The target is FMN reductase (NADH) RutF from Alphaproteobacteria.

Target sequence: MQSDVIVPVKEPSGVTEDLFRNAMSRLGAPVTVVTTSGPAGRQGLTVSAITSVSDAPPTVLVCLNRDNRSHAAFIQNGVVGISLLSRGHEGIAGIFASSRRTPDEKFTAAAWRTDVTGAPLLADALVTLDCTIAHIHAASTHDVLFCTVEAIHVHPTGETGLSWFNRQFHTLPLLPA

Starting minibinder: FRLANRNFTKEEMKDLYEEYLDSEGGDGTPDSFAEYLLEVVGDDASLEDAKALVAEYYDYLMN

A model of the two together, with the target as the first chain:
Amino acid sequence: MQSDVIVPVKEPSGVTEDLFRNAMSRLGAPVTVVTTSGPAGRQGLTVSAITSVSDAPPTVLVCLNRDNRSHAAFIQNGVVGISLLSRGHEGIAGIFASSRRTPDEKFTAAAWRTDVTGAPLLADALVTLDCTIAHIHAASTHDVLFCTVEAIHVHPTGETGLSWFNRQFHTLPLLPA
Amino acid sequence: FRLANRNFTKEEMKDLYEEYLDSEGGDGTPDSFAEYLLEVVGDDASLEDAKALVAEYYDYLMN
Repeated sequence: MQSDVIVPVKEPSGVTEDLFRNAMSRLGAPVTVVTTSGPAGRQGLTVSAITSVSDAPPTVLVCLNRDNRSHAAFIQNGVVGISLLSRGHEGIAGIFASSRRTPDEKFTAAAWRTDVTGAPLLADALVTLDCTIAHIHAASTHDVLFCTVEAIHVHPTGETGLSWFNRQFHTLPLLPA
Repeated sequence: FRLANRNFTKEEMKDLYEEYLDSEGGDGTPDSFAEYLLEVVGDDASLEDAKALVAEYYDYLMN
């Protein structure tokens, strides 16, 4: 009997790209700009693929496409600024999604500050998470960056979060704790 | 990507978006891009249809 030890071959599933994207459009996600600075230069891009992993230690993950021109800078610099956007930041989200604008052209669209890592943080963001990359996991076309949060700033008068749902920007009000 | 009687490939949409960002009104907001698309396509397009196209394209922009 011939051995049936098969090297796994990834057959196309019945789940098409369009079906998957449509389904994921129903998963509400924060709209963020993720940024880095350091020896590989300053870079930034709009990201919605972010989630909390743990509060001890404080850890989030971000998924970056390895084909994105900014990917190498994040890996080489080893730091990630994460700016959660609010109402009125829809334009910044669009600008940081550009595939052709230079970092200088993108970063001039807003005011930025730094905290402990040197990563750029949007000055009027709803929340900023200043992070170091603790672990990188390769997953298909993307790398999953596990980011340890070194510093947090929550906007003292921020009133609304910006989310991506059903292929639209939505504003979500802050509620009393 | 379809608006009125025109079809746009993903690469054509990318080119349009970058041209839009370089335009005087290119502030990166979806409504502003929808207005830009109306100017490119002309009177055959509605604002509602332009907004729907923008929503579909921004899905690629957000990831």

All structures and binding changes described here are computed predictions, not measurements.

## Candidate 1: K14R + E18F

The template, meaning the best design so far, is initially the starting minibinder. In its first helix, K14 only grazes the target, while E18 hydrogen-bonds to the target's S98 and S99 and rests against R100. The K14R + E18F variant should bind far less tightly than the template. R14 finds no steady partner, and F18 keeps only the R100 contact. A phenyl ring cannot replace the serine hydrogen bonds, which probably contributes to the loss.

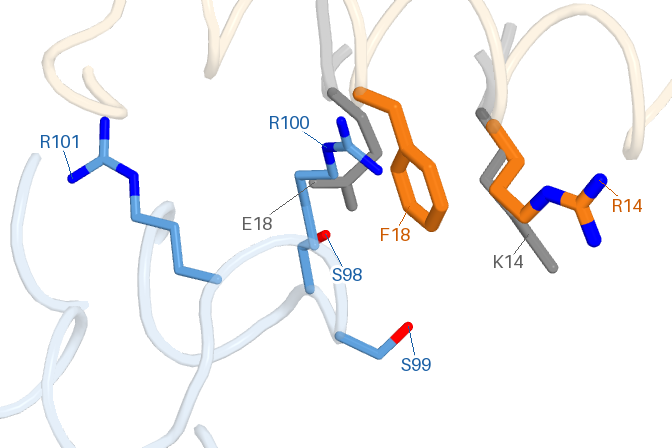
E18F and K14R near target S98 through R101, with old side chains gray, new ones orange and target residues blue. Each close-up shows one of several predicted models, with close polar atoms joined by dashes; a bond that most other predictions lack is treated as absent in the text.

## Candidate 2: D15E + L21F

Also in helix 1, D15 forms a salt bridge with target R100, and L21 lies against target S98 and R101. This variant is predicted to show weaker binding than the template. E15 hardly reaches R100, F21 trades S98 for target I95, and binder E18 loses part of its hold on the serines. The bulkier ring may shift the helix along this target loop.

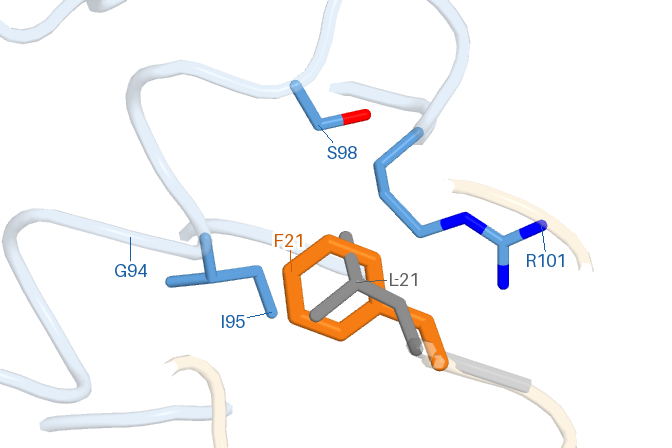
L21F beside target G94, I95, S98 and R101.

## Candidate 3: Y17F + D22T

Binder Y17 hydrogen-bonds to the backbone of target G94, while D22, further along helix 1, brushes target R101. Y17F + D22T likely makes a looser binder than the template. F17 still rests on G94 but has no hydroxyl to bond with, and T22 makes no lasting contact. Either the missing hydroxyl or the lost charge near R101 could be responsible.

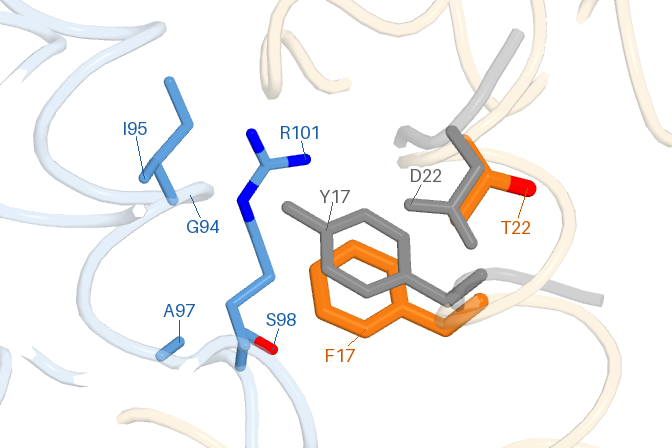
Y17F and D22T with target G94, S98 and R101.

## Candidate 4: D15I + L21F

Isoleucine replaces the aspartate paired with target R100, and phenylalanine again replaces the leucine on target S98 and R101. The variant should bind less tightly than the template. The salt bridge disappears, and F21 and E18 rearrange much as in candidate 2. That resemblance suggests L21F, but both candidates also break the bridge, so neither isolates the cause.

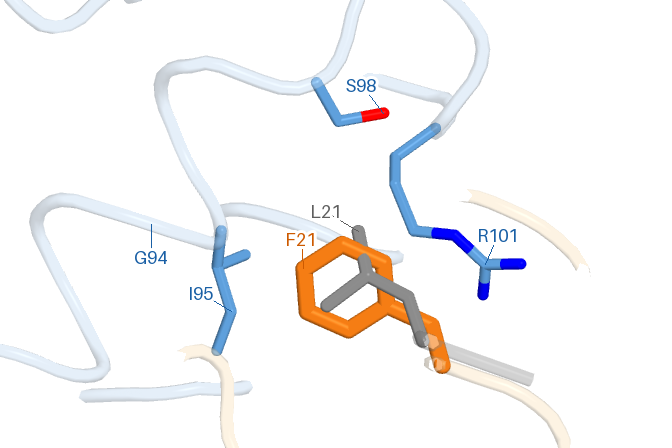
L21F among target G94, I95, S98 and R101.

## Candidate 5: Y17K + D59P

Binder Y17 bonds to target G94, and D59, in helix 3, forms salt bridges with target R21 and R167. This variant is expected to show much weaker binding than the template. No reliable bound arrangement emerges, so contacts cannot explain the result. Proline removes the acid and tends to disrupt helices, while lysine gives up the aromatic ring, so both contacting helices may suffer.

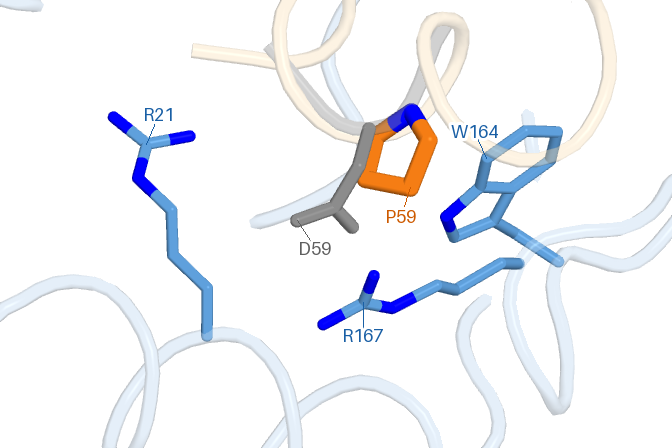
D59P with target R21, W164 and R167.

## Candidate 6: P30M + M62I

P30, in helix 2, touches target F169. M62, in helix 3, lies against target T46, W164 and F169, and its backbone bonds to target S48. P30M + M62I likely makes a tighter binder, and this candidate becomes the template. M30 reaches both aromatic rings and bonds through its backbone to target E90. I62 gives up T46 but keeps the rings and adds a backbone-to-backbone bond with S48. Fuller nonpolar cover of W164 and F169 plausibly helps, though the credit belongs to the pair.

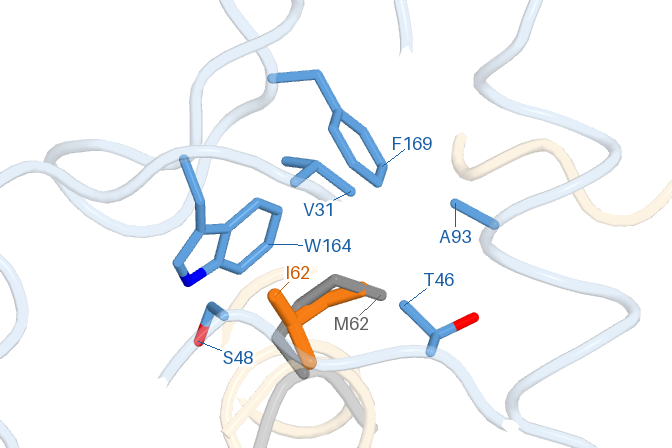
M62I with target T46, S48, W164 and F169.

## Candidate 7: E18W + I62N

Binder E18 holds target S98 and S99, and I62 covers target W164 and F169. The variant should bind far less tightly than the template. Its position on the target is uncertain. The chemistry suggests a double mismatch, with a bulky ring facing a polar loop and a polar amide facing an aromatic patch.

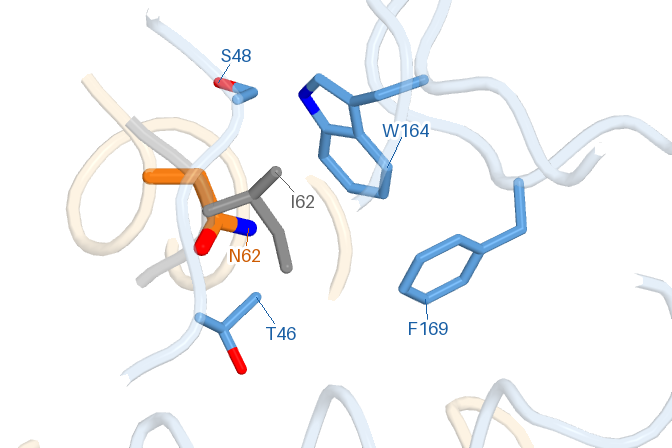
I62N laid onto the template's pose, near target T46, S48, W164 and F169.

## Candidate 8: E18K + D27S

Lysine replaces the glutamate bonded to the target's serines, and serine replaces D27, a loop residue skimming target G91 and I95. This variant is predicted to show weaker binding than the template. S27 stays peripheral, while K18 merely leans on target R100. The lost hydrogen bonds and a positive charge beside the target's arginines are the likely costs.

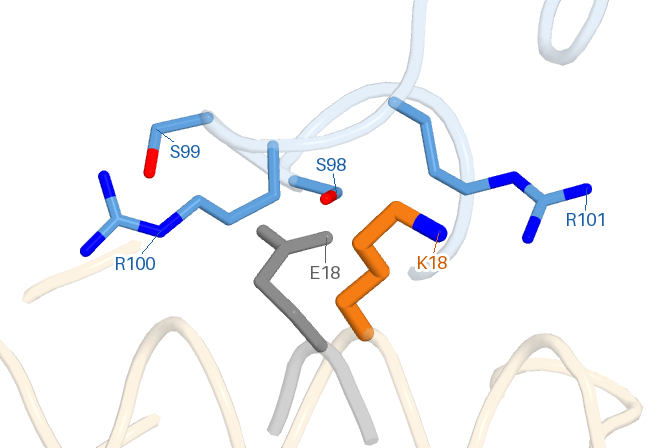
E18K beside target S98, S99, R100 and R101.

## Candidate 9: D22N + D59Y

Binder D22 sits at the edge of target R101, whereas D59 pairs with target R21 and R167 and, in this template, hydrogen-bonds to W164. D22N + D59Y likely makes a much looser binder. N22 gains a hydrogen bond to R101, and Y59 lies against target R21, S25 and R167 without salt bridges. Binder E18 also loses its bonds to target S99. Added bulk seems a poor substitute for charge pairing.

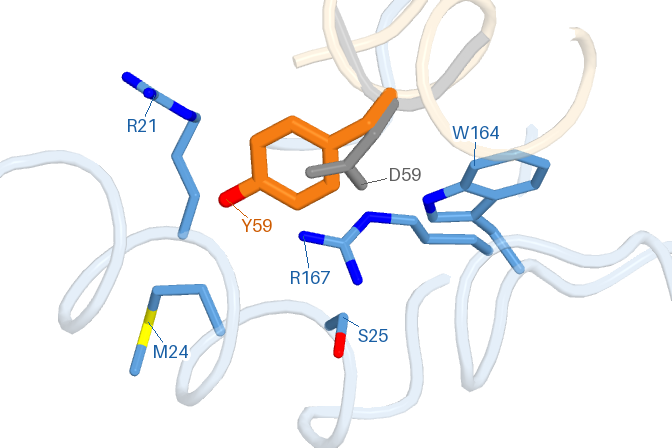
D59Y with target R21, S25, W164 and R167.

## Candidate 10: M30P + I62F

Both replacements remove residues that cover target W164 and F169. The variant should bind less tightly than the template. P30 retains only F169, and although F62 adds target T46 and A93, binder D59 and Y60 lose some contact with target R21. Proline's shorter reach may matter, or the larger ring may displace helix 3.

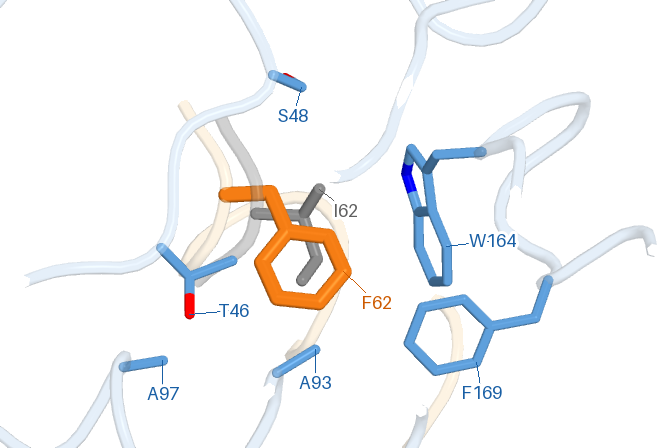
I62F among target T46, A93, W164 and F169.

## Candidate 11: E56H + Y58F

In helix 3, E56 scarcely meets target R167, and Y58 rests on target W164 and F169. This variant is expected to show binding on par with the template, which is retained. H56 settles against R167, and F58 keeps both rings and adds target G94, but binder T29 and M30 lose target E90. The hydroxyl at 58 appears dispensable, though gains and losses could be cancelling.

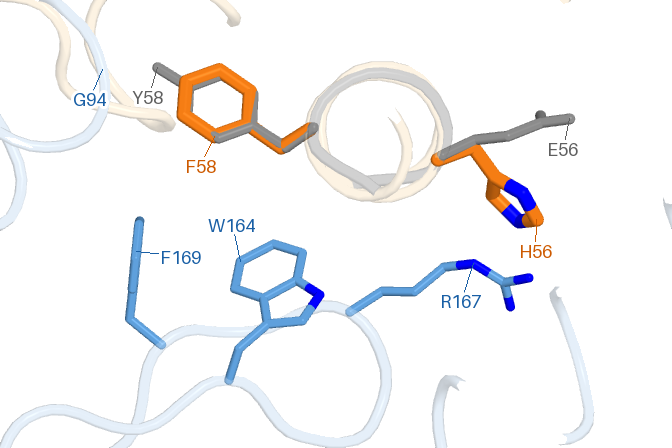
Y58F and E56H with target G94, W164, R167 and F169.

## Candidate 12: D15E + M30Y

Binder D15 pairs with target R100, while M30 contacts target E90, W164 and F169. D15E + M30Y likely makes a far looser binder than the template. E15 preserves the salt bridge this time, but Y30 touches only F169, and binder D59 loses its bonds to target R21. A rigid ring may fit poorly where methionine can bend.

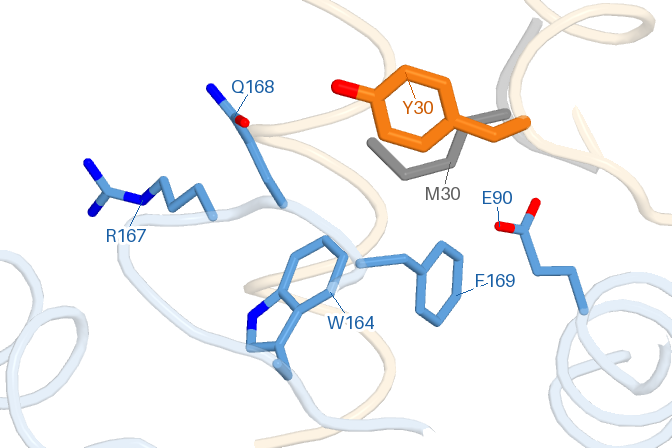
M30Y beside target E90, W164 and F169.

## Candidate 13: E18V + L21G

Binder E18 and L21 together hold the target loop from S98 to R101. The variant should bind far less tightly than the template. There is no dependable model of the complex to inspect. Valine's side chain cannot hydrogen-bond, and glycine offers little packing and destabilizes helices, so helix 1 may lose its grip.

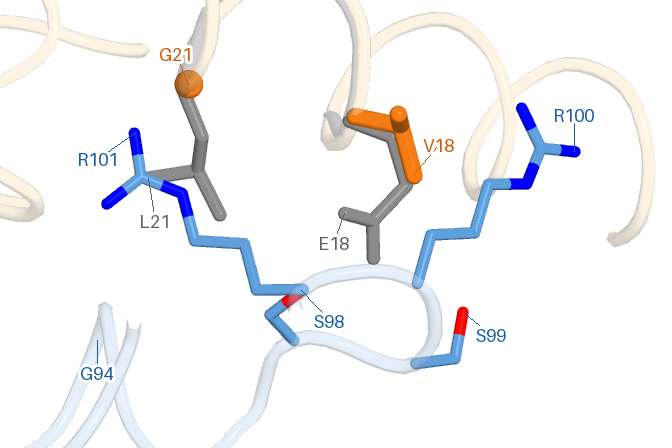
E18V and L21G laid onto the template's pose, near target S98 through R101.

## Candidate 14: Y17I + I62F

Binder Y17 bonds to target G94, and I62 contacts target S48, W164 and F169. This variant is predicted to show much weaker binding than the template. F62 adds target T46 and A97, but I17 has no stable contact and binder E18 loses much of its hold on the serines. Tyrosine may help position helix 1, although its effect cannot be separated from that of F62.

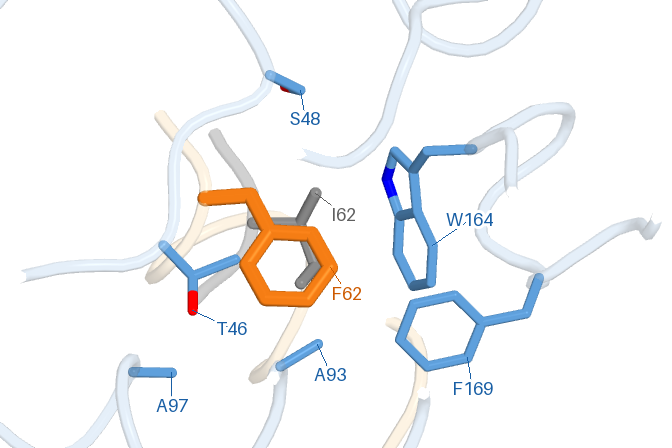
I62F with target T46, S48, A97, W164 and F169.

## Candidate 15: S32N + N63Q

S32, in helix 2, has no steady partner, and the binder's terminal N63 just brushes target S48. S32N + N63Q likely makes a tighter binder, and both replacements enter the template. N32 still makes no lasting contact, whereas Q63 rests on target M24. Glutamine's extra methylene plausibly supplies the reach, though N32 could contribute indirectly.

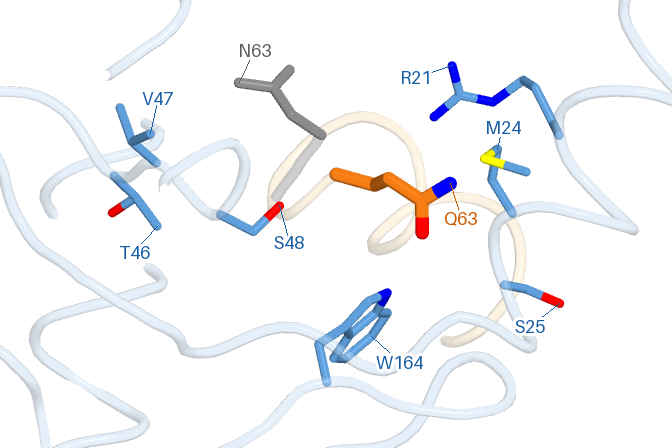
N63Q near target R21, M24, S25 and S48.

## Candidate 16: M30P + Q63H

Binder M30 spans target E90, W164 and F169, and Q63 touches target M24. The variant should bind less tightly than the template. P30 again keeps only F169, and H63 comes near several target residues without settling against any. Reduced packing at either site could explain the decline.

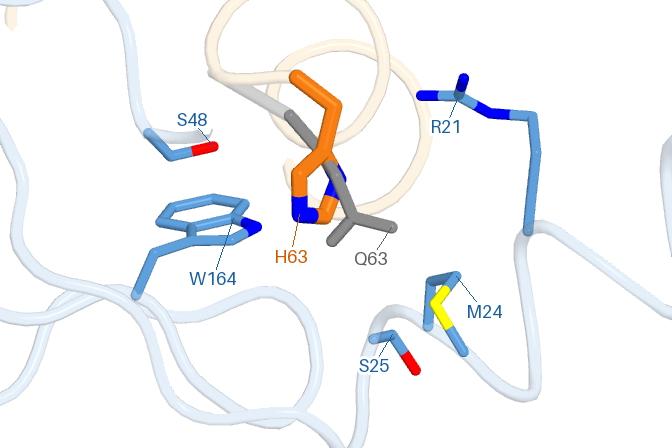
Q63H with target R21, M24, S25, S48 and W164.

## Candidate 17: I62F + Q63Y

Aromatic residues replace I62, which contacts target S48, W164 and F169, and Q63, which rests on target M24. This variant is expected to show weaker binding than the template. F62 adds target T46 but loses the S48 bond, Y63 exchanges M24 for a backbone hydrogen bond to target H142, and binder Y60 leaves target R21. Two large rings may crowd the binder's end out of position.

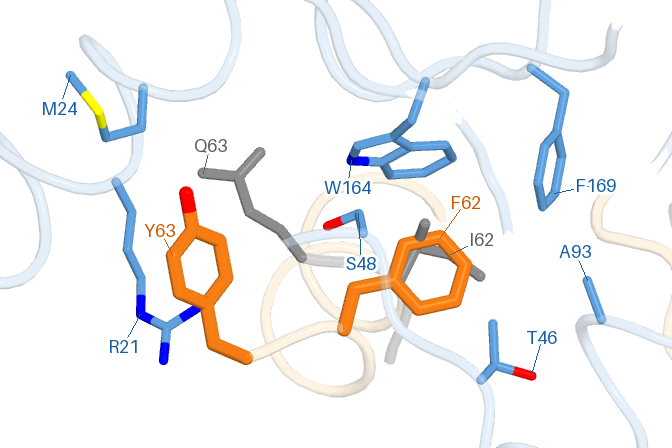
I62F and Q63Y with target M24, T46, S48, W164 and F169.

## What the target wants

The best design is candidate 15, carrying P30M + S32N + M62I + N63Q, and it is predicted to bind far more tightly than the starting minibinder.

Final sequence: FRLANRNFTKEEMKDLYEEYLDSEGGDGTMDNFAEYLLEVVGDDASLEDAKALVAEYYDYLIQ

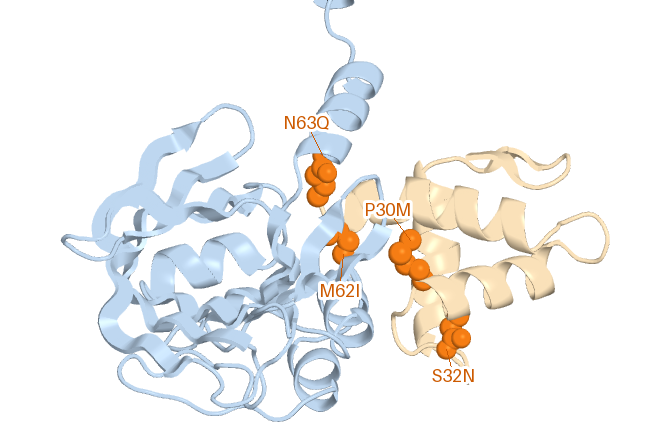
The final complex, with the target pale blue, the binder pale orange and side chains that differ from the start as orange spheres.

The predictions favor a binder that covers the target's W164 and F169 with nonpolar side chains: flexible methionine at 30, an aromatic ring at 58 and isoleucine at 62. Beside them, the favored glutamine at 63 reaches target M24.

Around this patch, they favor acids facing the target's arginines, with binder D59 meeting R21 and R167, D15 meeting R100 and, in the final model, D22 meeting R101. Helix 1 also contributes glutamate at 18 for target S98 and S99, tyrosine at 17 for the backbone of target G94, and leucine at 21 against S98.

The predictions disfavor designs that remove the acid at 18 or 59, replace Y17, put aromatic rings at 21, 30, 62 or 63, or introduce proline or glycine into the contacting helices. Because every candidate carries two replacements, these single-position preferences remain inferences.